Client: What is the target, and where is its site?

Consultant: It is the UPF0250 protein BA177_12630 from Gammaproteobacteria. The site combines a loop near the N-terminus, some strand residues and one face of a helix.

Client: Here is the target sequence: MSDEKPSLLEFPCEFPIKMMGRDSAEFQTTARRIVEQHAGPVSDEAIRTSPSRNGRFISITITIDAESQAQLDAIYIDLSAHDDVLVAL

And the starting nanobody, numbered sequentially rather than by an antibody scheme: ELQLVESGGGLVQAGGSLTVSCAASGRISSVILMGWSRQAPGKERELVAGILSGGTTRYADTVKGRFTISRDNAKNTLYLQMNSLKPEDTAMYYCAARGFDDSGKPGDYWGQGTQVTVSG

The predicted pose of the binder on its target:
Amino acid sequence: MSDEKPSLLEFPCEFPIKMMGRDSAEFQTTARRIVEQHAGPVSDEAIRTSPSRNGRFISITITIDAESQAQLDAIYIDLSAHDDVLVAL
Amino acid sequence: ELQLVESGGGLVQAGGSLTVSCAASGRISSVILMGWSRQAPGKERELVAGILSGGTTRYADTVKGRFTISRDNAKNTLYLQMNSLKPEDTAMYYCAARGFDDSGKPGDYWGQGTQVTVSG
């Protein structure tokens, strides 16, 4: 029986990965490292940062050319496991 | 666990409009993407529209300009406004979401679907 589940994404696609953590160079370096481990080098132009309303936290968005669901899953598993990454969306 | 329930499907004449809705409940805070797929008899399921948590939308070429996806975060409800409907839009429409389970593993969640039938 072949009951293939439909996919929400067609690959390859541009996918913005949004991450939140404390406003620190260590968080930004960690977020970039985790994404690059699975997606290869990203340009500085693919990275956007936005401070939180109170300035204690920062949002970083790294846009990648996602190649597969397995690639995205691996990134999000690693992001969710790291203490410095408070939110990954 | 995340639950998705579609509503609003029905019979509509070609050229008409219809809005389908998807109510989300459960672990909504872990959702990174929501969207609509459809499956017509004898065809593979296809992506219709998607919306990321940040608001970015995307559409299949076959519906671009006719369909609009939107989300009401206060009601945790996803909408698909379908205008200028054609018989080839006839399909079971499924709401879907991508998020994380309790173990932190990413996965897709699906509703049971709502039928849209376009006559004429």
């Amino acid at each position: 029986m072949s009951d293939e589940k439909p996919s929400l994404l067609e690959f390859p696609c541009e996918f913005p990965i949004k991450m939140m953590g404390r406003d620190s160079a260590e968080f930004q370096t960690t977020a970039r490292r985790i994404v690059e481990q699975h997606a290869g080098p990203v340009s500085d132009e693919a990275i956007r940062t936005s401070p939180s309303r109170n300035g204690r936290f920062i949002s970083i968005t790294i846009t990648i050319d996602a190649e597969s669901q397995a690639q995205l899953d691996a990134i999000y598993i690693d992001l969710s496991a790291h203490d410095d990454v408070l939110v990954a969306l | 666990e995340l639950q998705l329930v579609e509503s609003g499907g029905g019979l509509v004449q070609a050229g008409g409009s219809l809005t389908v809705s998807c109510a989300a409940s459960g672990r909504i805070s872990s959702v990174i993407l929501m969207g609509w797929s459809r499956q017509a008899p004898g065809k593979e399921r296809e992506l219709v529209a998607g919306i990321l948590s940040g608001g970015t939308t995307r559409y299949a070429d076959t519906v671009k300009g006719r369909f609009t996806i939107s989300r009401d975060n206060a009601k945790n409800t996803l909408y698909l406004q379908m205008n200028s409907l054609k018989p080839e839009d006839t399909a079971m429409y499924y709401c879907a979401a991508r998020g994380f389970d309790d173990s932190g593993k990413p996965g897709d969640y699906w509703g049971q679907g709502t039928q849209v039938t376009v006559s004429g």

Consultant: All the structures and binding effects we discuss are computed, not measured. Each trial is compared with the template, meaning the best design so far.

Client: The first substitution is p.Arg98Lys, in the binder's CDR3. What does Arg98 touch?

Consultant: That is unknown, because the starting nanobody cannot be placed reliably on the target. The variant is expected to be a weaker binder. Lysine keeps the positive charge, but its placement is also uncertain, so no contact explains the decline.

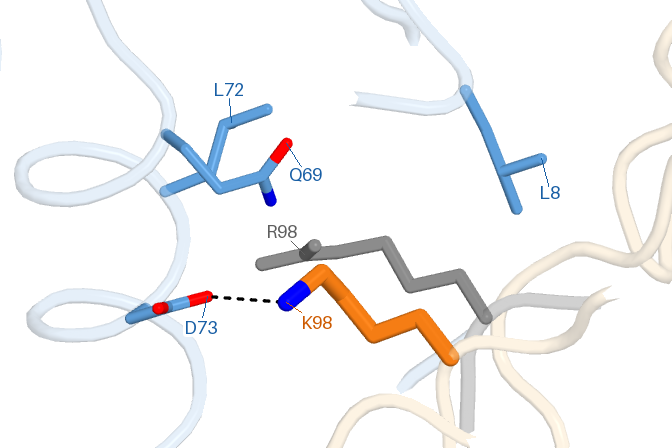
The p.Arg98Lys substitution, with the old side chain gray, the new one orange, and target Leu8, Gln69, Leu72 and Asp73 blue. Dashes in these pictures mark polar contacts in a single prediction; some don't hold up in repeat predictions, and the text doesn't count them.

Client: What about removing that charge with p.Arg98Gln?

Consultant: This too is expected to give a weaker binder. Glutamine offers a neutral amide for hydrogen bonding, but no dependable arrangement emerges.

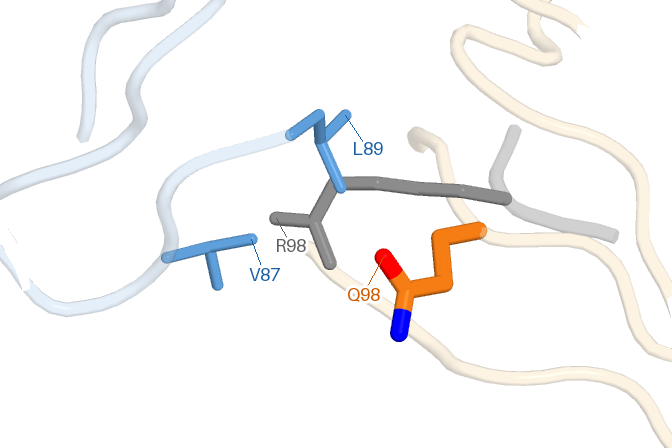
The p.Arg98Gln substitution with target Val87 and Leu89, the old binder laid onto the new pose.

Client: And p.Leu52Phe, in CDR2?

Consultant: Leu52 has no established partners, and the variant is expected to bind about as well as the template. An aromatic ring in place of the branched side chain leaves the docking unresolved, and leucine stays.

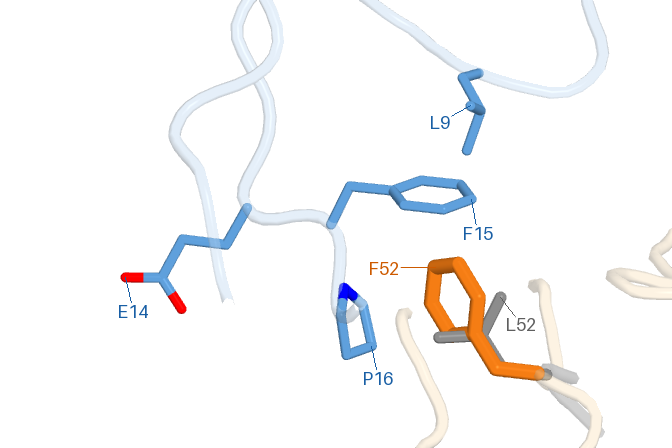
The p.Leu52Phe substitution with target Leu9, Glu14, Phe15 and Pro16.

Client: How does p.Arg98Thr fare?

Consultant: A weaker binder is expected. Threonine is short, polar and branched near the backbone, but without a trustworthy pose I cannot say which property matters.

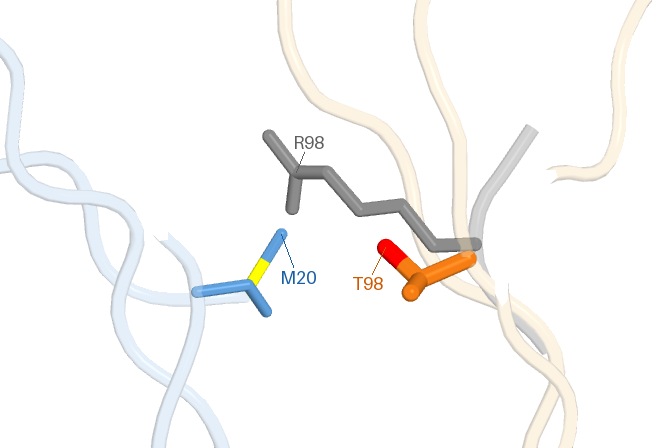
The p.Arg98Thr substitution with target Met20, the old binder laid onto the new pose.

Client: What does p.Val31Ile do in CDR1?

Consultant: The contacts of Val31 are unknown, and predicted binding is essentially unchanged. One extra carbon does not settle where the nanobody sits, so the substitution is not kept.

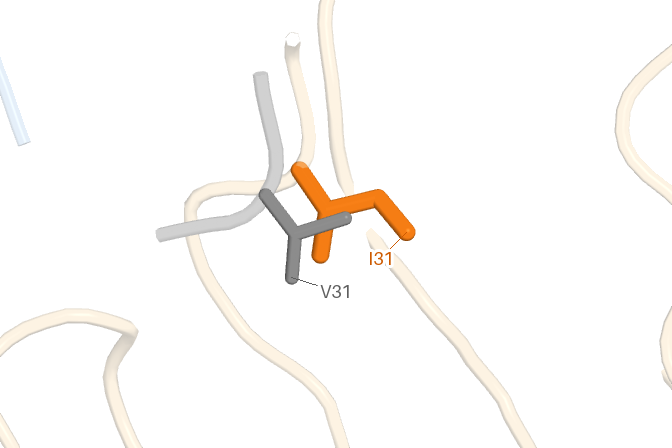
The p.Val31Ile substitution, with no target residue close enough to be drawn.

Client: Back in CDR2, what about p.Leu52Ile?

Consultant: It is expected to be a comparable binder. Moving the branch point preserves size and hydrophobicity, and the placement stays uncertain. The starting design remains the template.

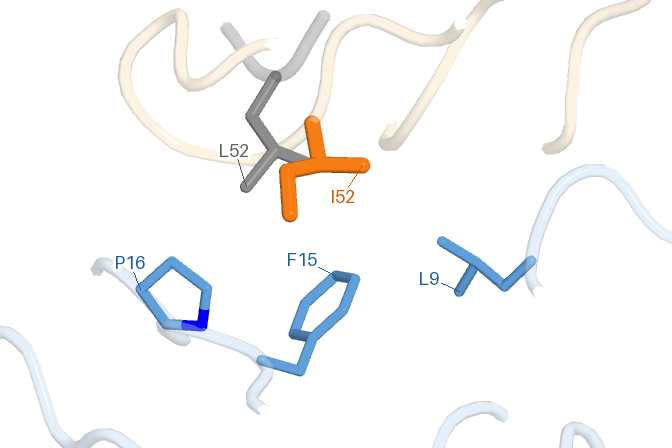
The p.Leu52Ile substitution with target Leu9, Phe15 and Pro16.

Client: Suppose CDR3 receives an aromatic ring, through p.Arg98Phe.

Consultant: Then the nanobody is expected to be a weaker binder. Phenylalanine supplies a flat, nonpolar surface with no hydrogen-bonding group, and its contacts cannot be assigned with confidence.

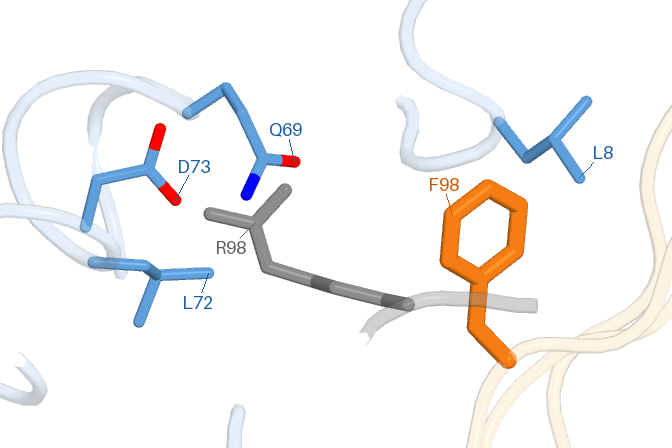
The p.Arg98Phe substitution with target Leu8, Gln69, Leu72 and Asp73.

Client: Further along CDR3, what happens with p.Pro106Ala?

Consultant: Pro106 has no known partners in this template. With alanine, the expectation is a weaker binder, still without a reliable pose. Losing proline's ring may loosen the loop or remove useful surface, though that is conjecture.

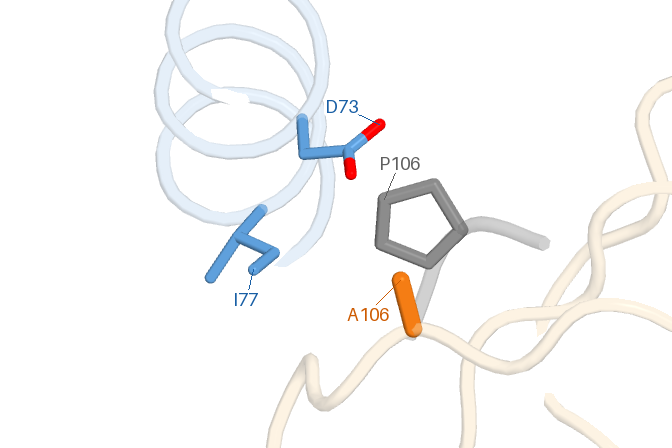
The p.Pro106Ala substitution with target Asp73 and Ile77.

Client: And p.Arg98Tyr?

Consultant: It replaces the same arginine, whose contacts are undefined. The result is expected to be a stronger binder and becomes the template. There is now a credible pose, in which binder Tyr98 hydrogen-bonds to target Gln69 and Asp73, also bonds to the Asp73 backbone, and rests against Tyr76.

Phenylalanine differs only by the hydroxyl and did not help, so that group probably matters. Glutamine and threonine did not help either, which suggests that this helix favors a polar group held at the end of a rigid ring.

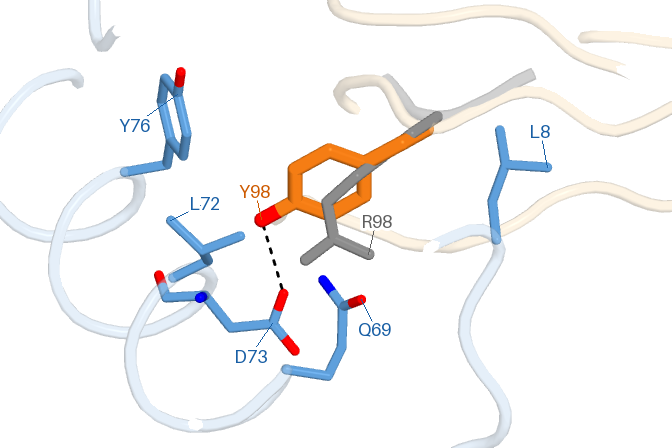
The p.Arg98Tyr substitution with target Leu8, Gln69, Leu72, Asp73 and Tyr76.

Client: With Tyr98 carried forward, what does p.Met34Ile do in CDR1?

Consultant: Met34 only grazes target Leu8. The variant is expected to be a much weaker binder, and its pose becomes unreliable. So slight a contact does not explain this. The position usually points into the nanobody's core, where a branched replacement could disturb the support for the loops.

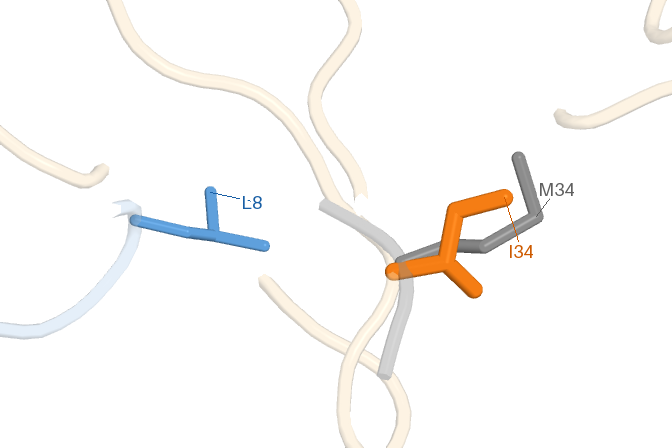
The p.Met34Ile substitution with target Leu8, the variant laid onto the template's pose.

Client: What about p.Arg58Ala, in CDR2?

Consultant: Arg58 hydrogen-bonds to the backbone of target Glu14, in a strand. A much weaker binder is expected, with no dependable placement. Alanine's methyl group can neither reach that far nor donate a hydrogen bond, so the substitution probably removes an anchor.

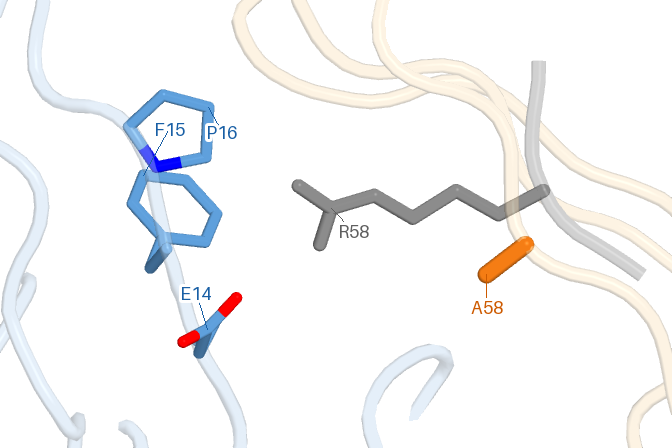
The p.Arg58Ala substitution with target Glu14, Phe15 and Pro16.

Client: How does p.Ile32Gln fare in CDR1?

Consultant: Ile32 nestles against target Phe15, Tyr76 and Leu89, where strands and helix meet. Glutamine is expected to make a far weaker binder, whose position is uncertain. The likely reason is that an amide gives up favorable contact with water on entering this largely nonpolar patch and gains little in return.

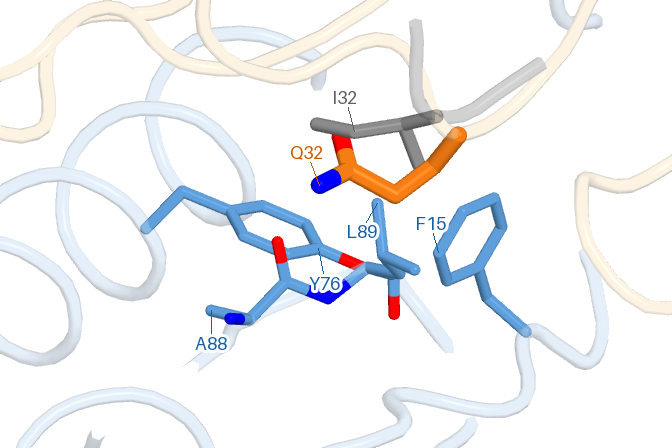
The p.Ile32Gln substitution with target Phe15, Tyr76, Ala88 and Leu89, the variant laid onto the template's pose.

Client: And p.Pro106Leu, in CDR3?

Consultant: In the current template, Pro106 lies against target Asp73, Tyr76 and Ile77. The leucine variant is expected to be a stronger binder and takes over as the template. Leu106 touches Asp73 and Ile77 but not Tyr76, and binder Trp110 loses its contact with target Leu8.

Those losses do not explain a gain. Leucine may fit the helix surface around Ile77 more closely. That would agree with the decline for the smaller alanine, although that trial used a template without Tyr98.

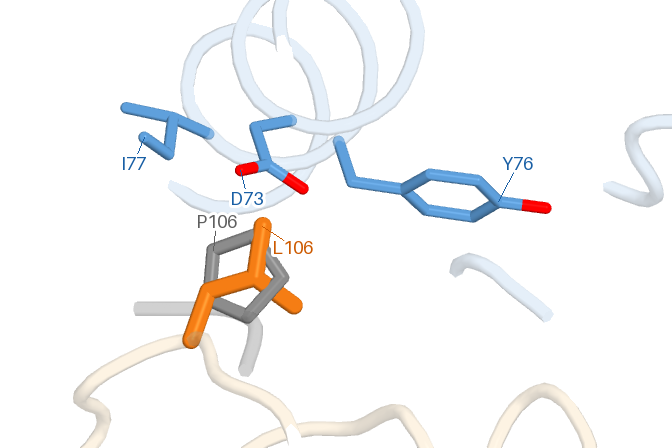
The p.Pro106Leu substitution with target Asp73, Tyr76 and Ile77.

Client: The template now carries p.Arg98Tyr/p.Pro106Leu. What does p.Gly35Phe do in CDR1?

Consultant: Gly35 makes only glancing contact with target Leu8. This variant is expected to be a much weaker binder, and it cannot be docked convincingly. A bulky ring where there was no side chain may crowd Leu8 or the binder's own neighboring residues.

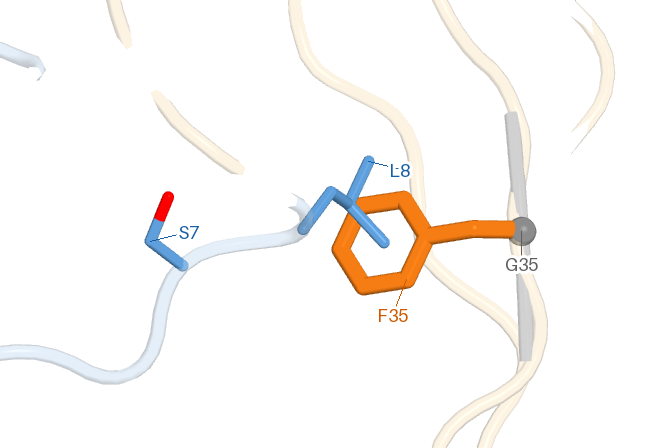
The p.Gly35Phe substitution with target Ser7 and Leu8, the variant laid onto the template's pose.

Client: What happens with p.Tyr98Asn?

Consultant: Tyr98 hydrogen-bonds to target Gln69 and Asp73, including the latter's backbone, and leans on Gln69 and Tyr76. With asparagine, a far weaker binder is expected, and the pose is no longer defined. Asparagine can form hydrogen bonds, but it presumably lacks the reach and the broad packing surface that tyrosine provides.

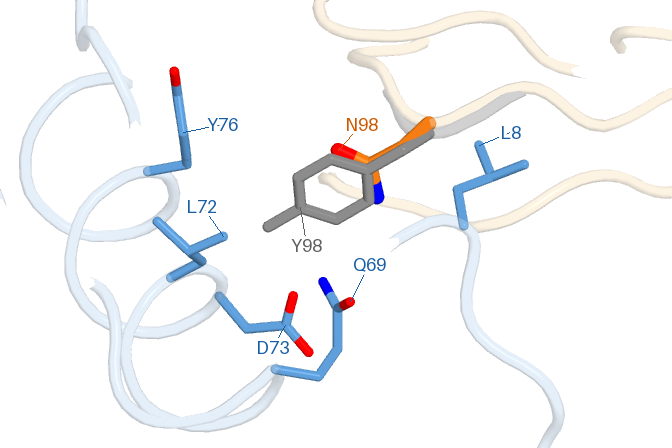
The p.Tyr98Asn substitution with target Leu8, Gln69, Leu72, Asp73 and Tyr76, the variant laid onto the template's pose.

Client: And a charge in CDR1, with p.Met34Asp?

Consultant: Met34 still just brushes target Leu8. The aspartate variant is expected to be a much weaker binder, with no reliable contacts to describe. Burying a charge would be costly, but hydrophobic isoleucine also fared badly, so methionine's shape and flexibility may count as well as its nonpolar character.

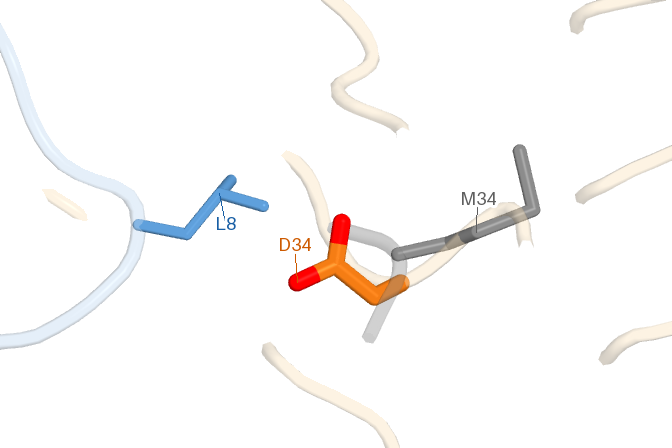
The p.Met34Asp substitution with target Leu8, the variant laid onto the template's pose.

Client: What about p.Asp108Asn, in CDR3?

Consultant: Asp108 lightly touches target Pro6. The variant is expected to be a much stronger binder and becomes the template. Asn108 sits more fully against Pro6, and the binder's framework gains contacts too. Trp110 hydrogen-bonds to the backbone of target Pro6 and regains its packing with Leu8, while the backbone of binder Leu47 hydrogen-bonds to target Glu10.

Aspartate and asparagine are nearly the same size, so the benefit plausibly comes from exchanging a charge for a neutral amide. An amide sheds water more easily, which may let the target's N-terminal loop settle against the framework.

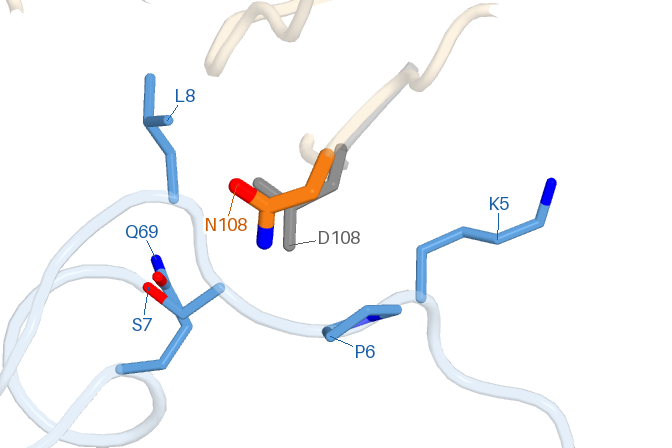
The p.Asp108Asn substitution with target Lys5, Pro6, Ser7, Leu8 and Gln69.

Client: Which design is best overall?

Consultant: The one carrying p.Arg98Tyr/p.Pro106Leu/p.Asp108Asn. It is expected to be a much stronger binder than the starting nanobody, and its interface is predicted with confidence.

Its sequence is: ELQLVESGGGLVQAGGSLTVSCAASGRISSVILMGWSRQAPGKERELVAGILSGGTTRYADTVKGRFTISRDNAKNTLYLQMNSLKPEDTAMYYCAAYGFDDSGKLGNYWGQGTQVTVSG

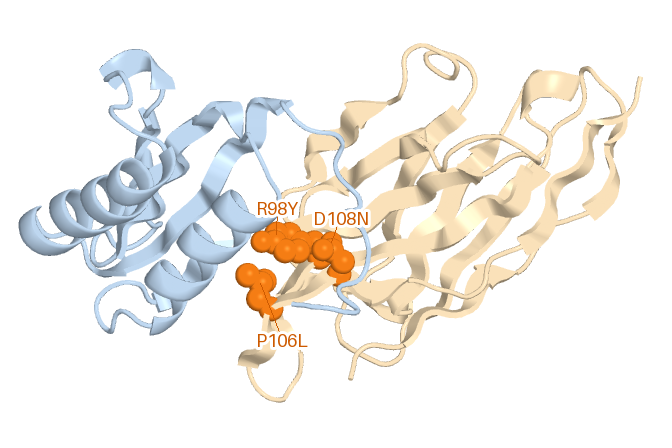
The whole final complex, with the target pale blue, the binder pale orange and the side chains that differ from the start as orange spheres.

Client: So what does this target want from a binder?

Consultant: Along the target's helix, the predictions favor tyrosine at binder position 98, combining ring packing with hydrogen bonds to Gln69 and Asp73, and leucine at 106, against Asp73 and Ile77. Binder Phe100 also covers target Tyr76 and Ser80, though no trial tests it.

At the strands, they favor hydrophobic Ile32 against target Phe15 and Leu89, and a long hydrogen-bond donor, Arg58, reaching the backbone of target Glu14. Binder Leu52 meets target Phe15 and Pro16, but its apparent tolerance of other hydrophobic residues comes only from designs with uncertain poses.

At the N-terminal loop, they favor neutral Asn108 beside target Pro6, with binder Leu33, Leu47, Ala96 and Trp110 forming a nonpolar surface around target Leu8.

They also favor keeping binder Met34 and Gly35, however slight their contacts look. The choices they argue against are a polar amide at 32, a branched or acidic residue at 34, bulk at 35, a short side chain at 58, a negative charge at 108, and losing either the ring or the hydroxyl at 98.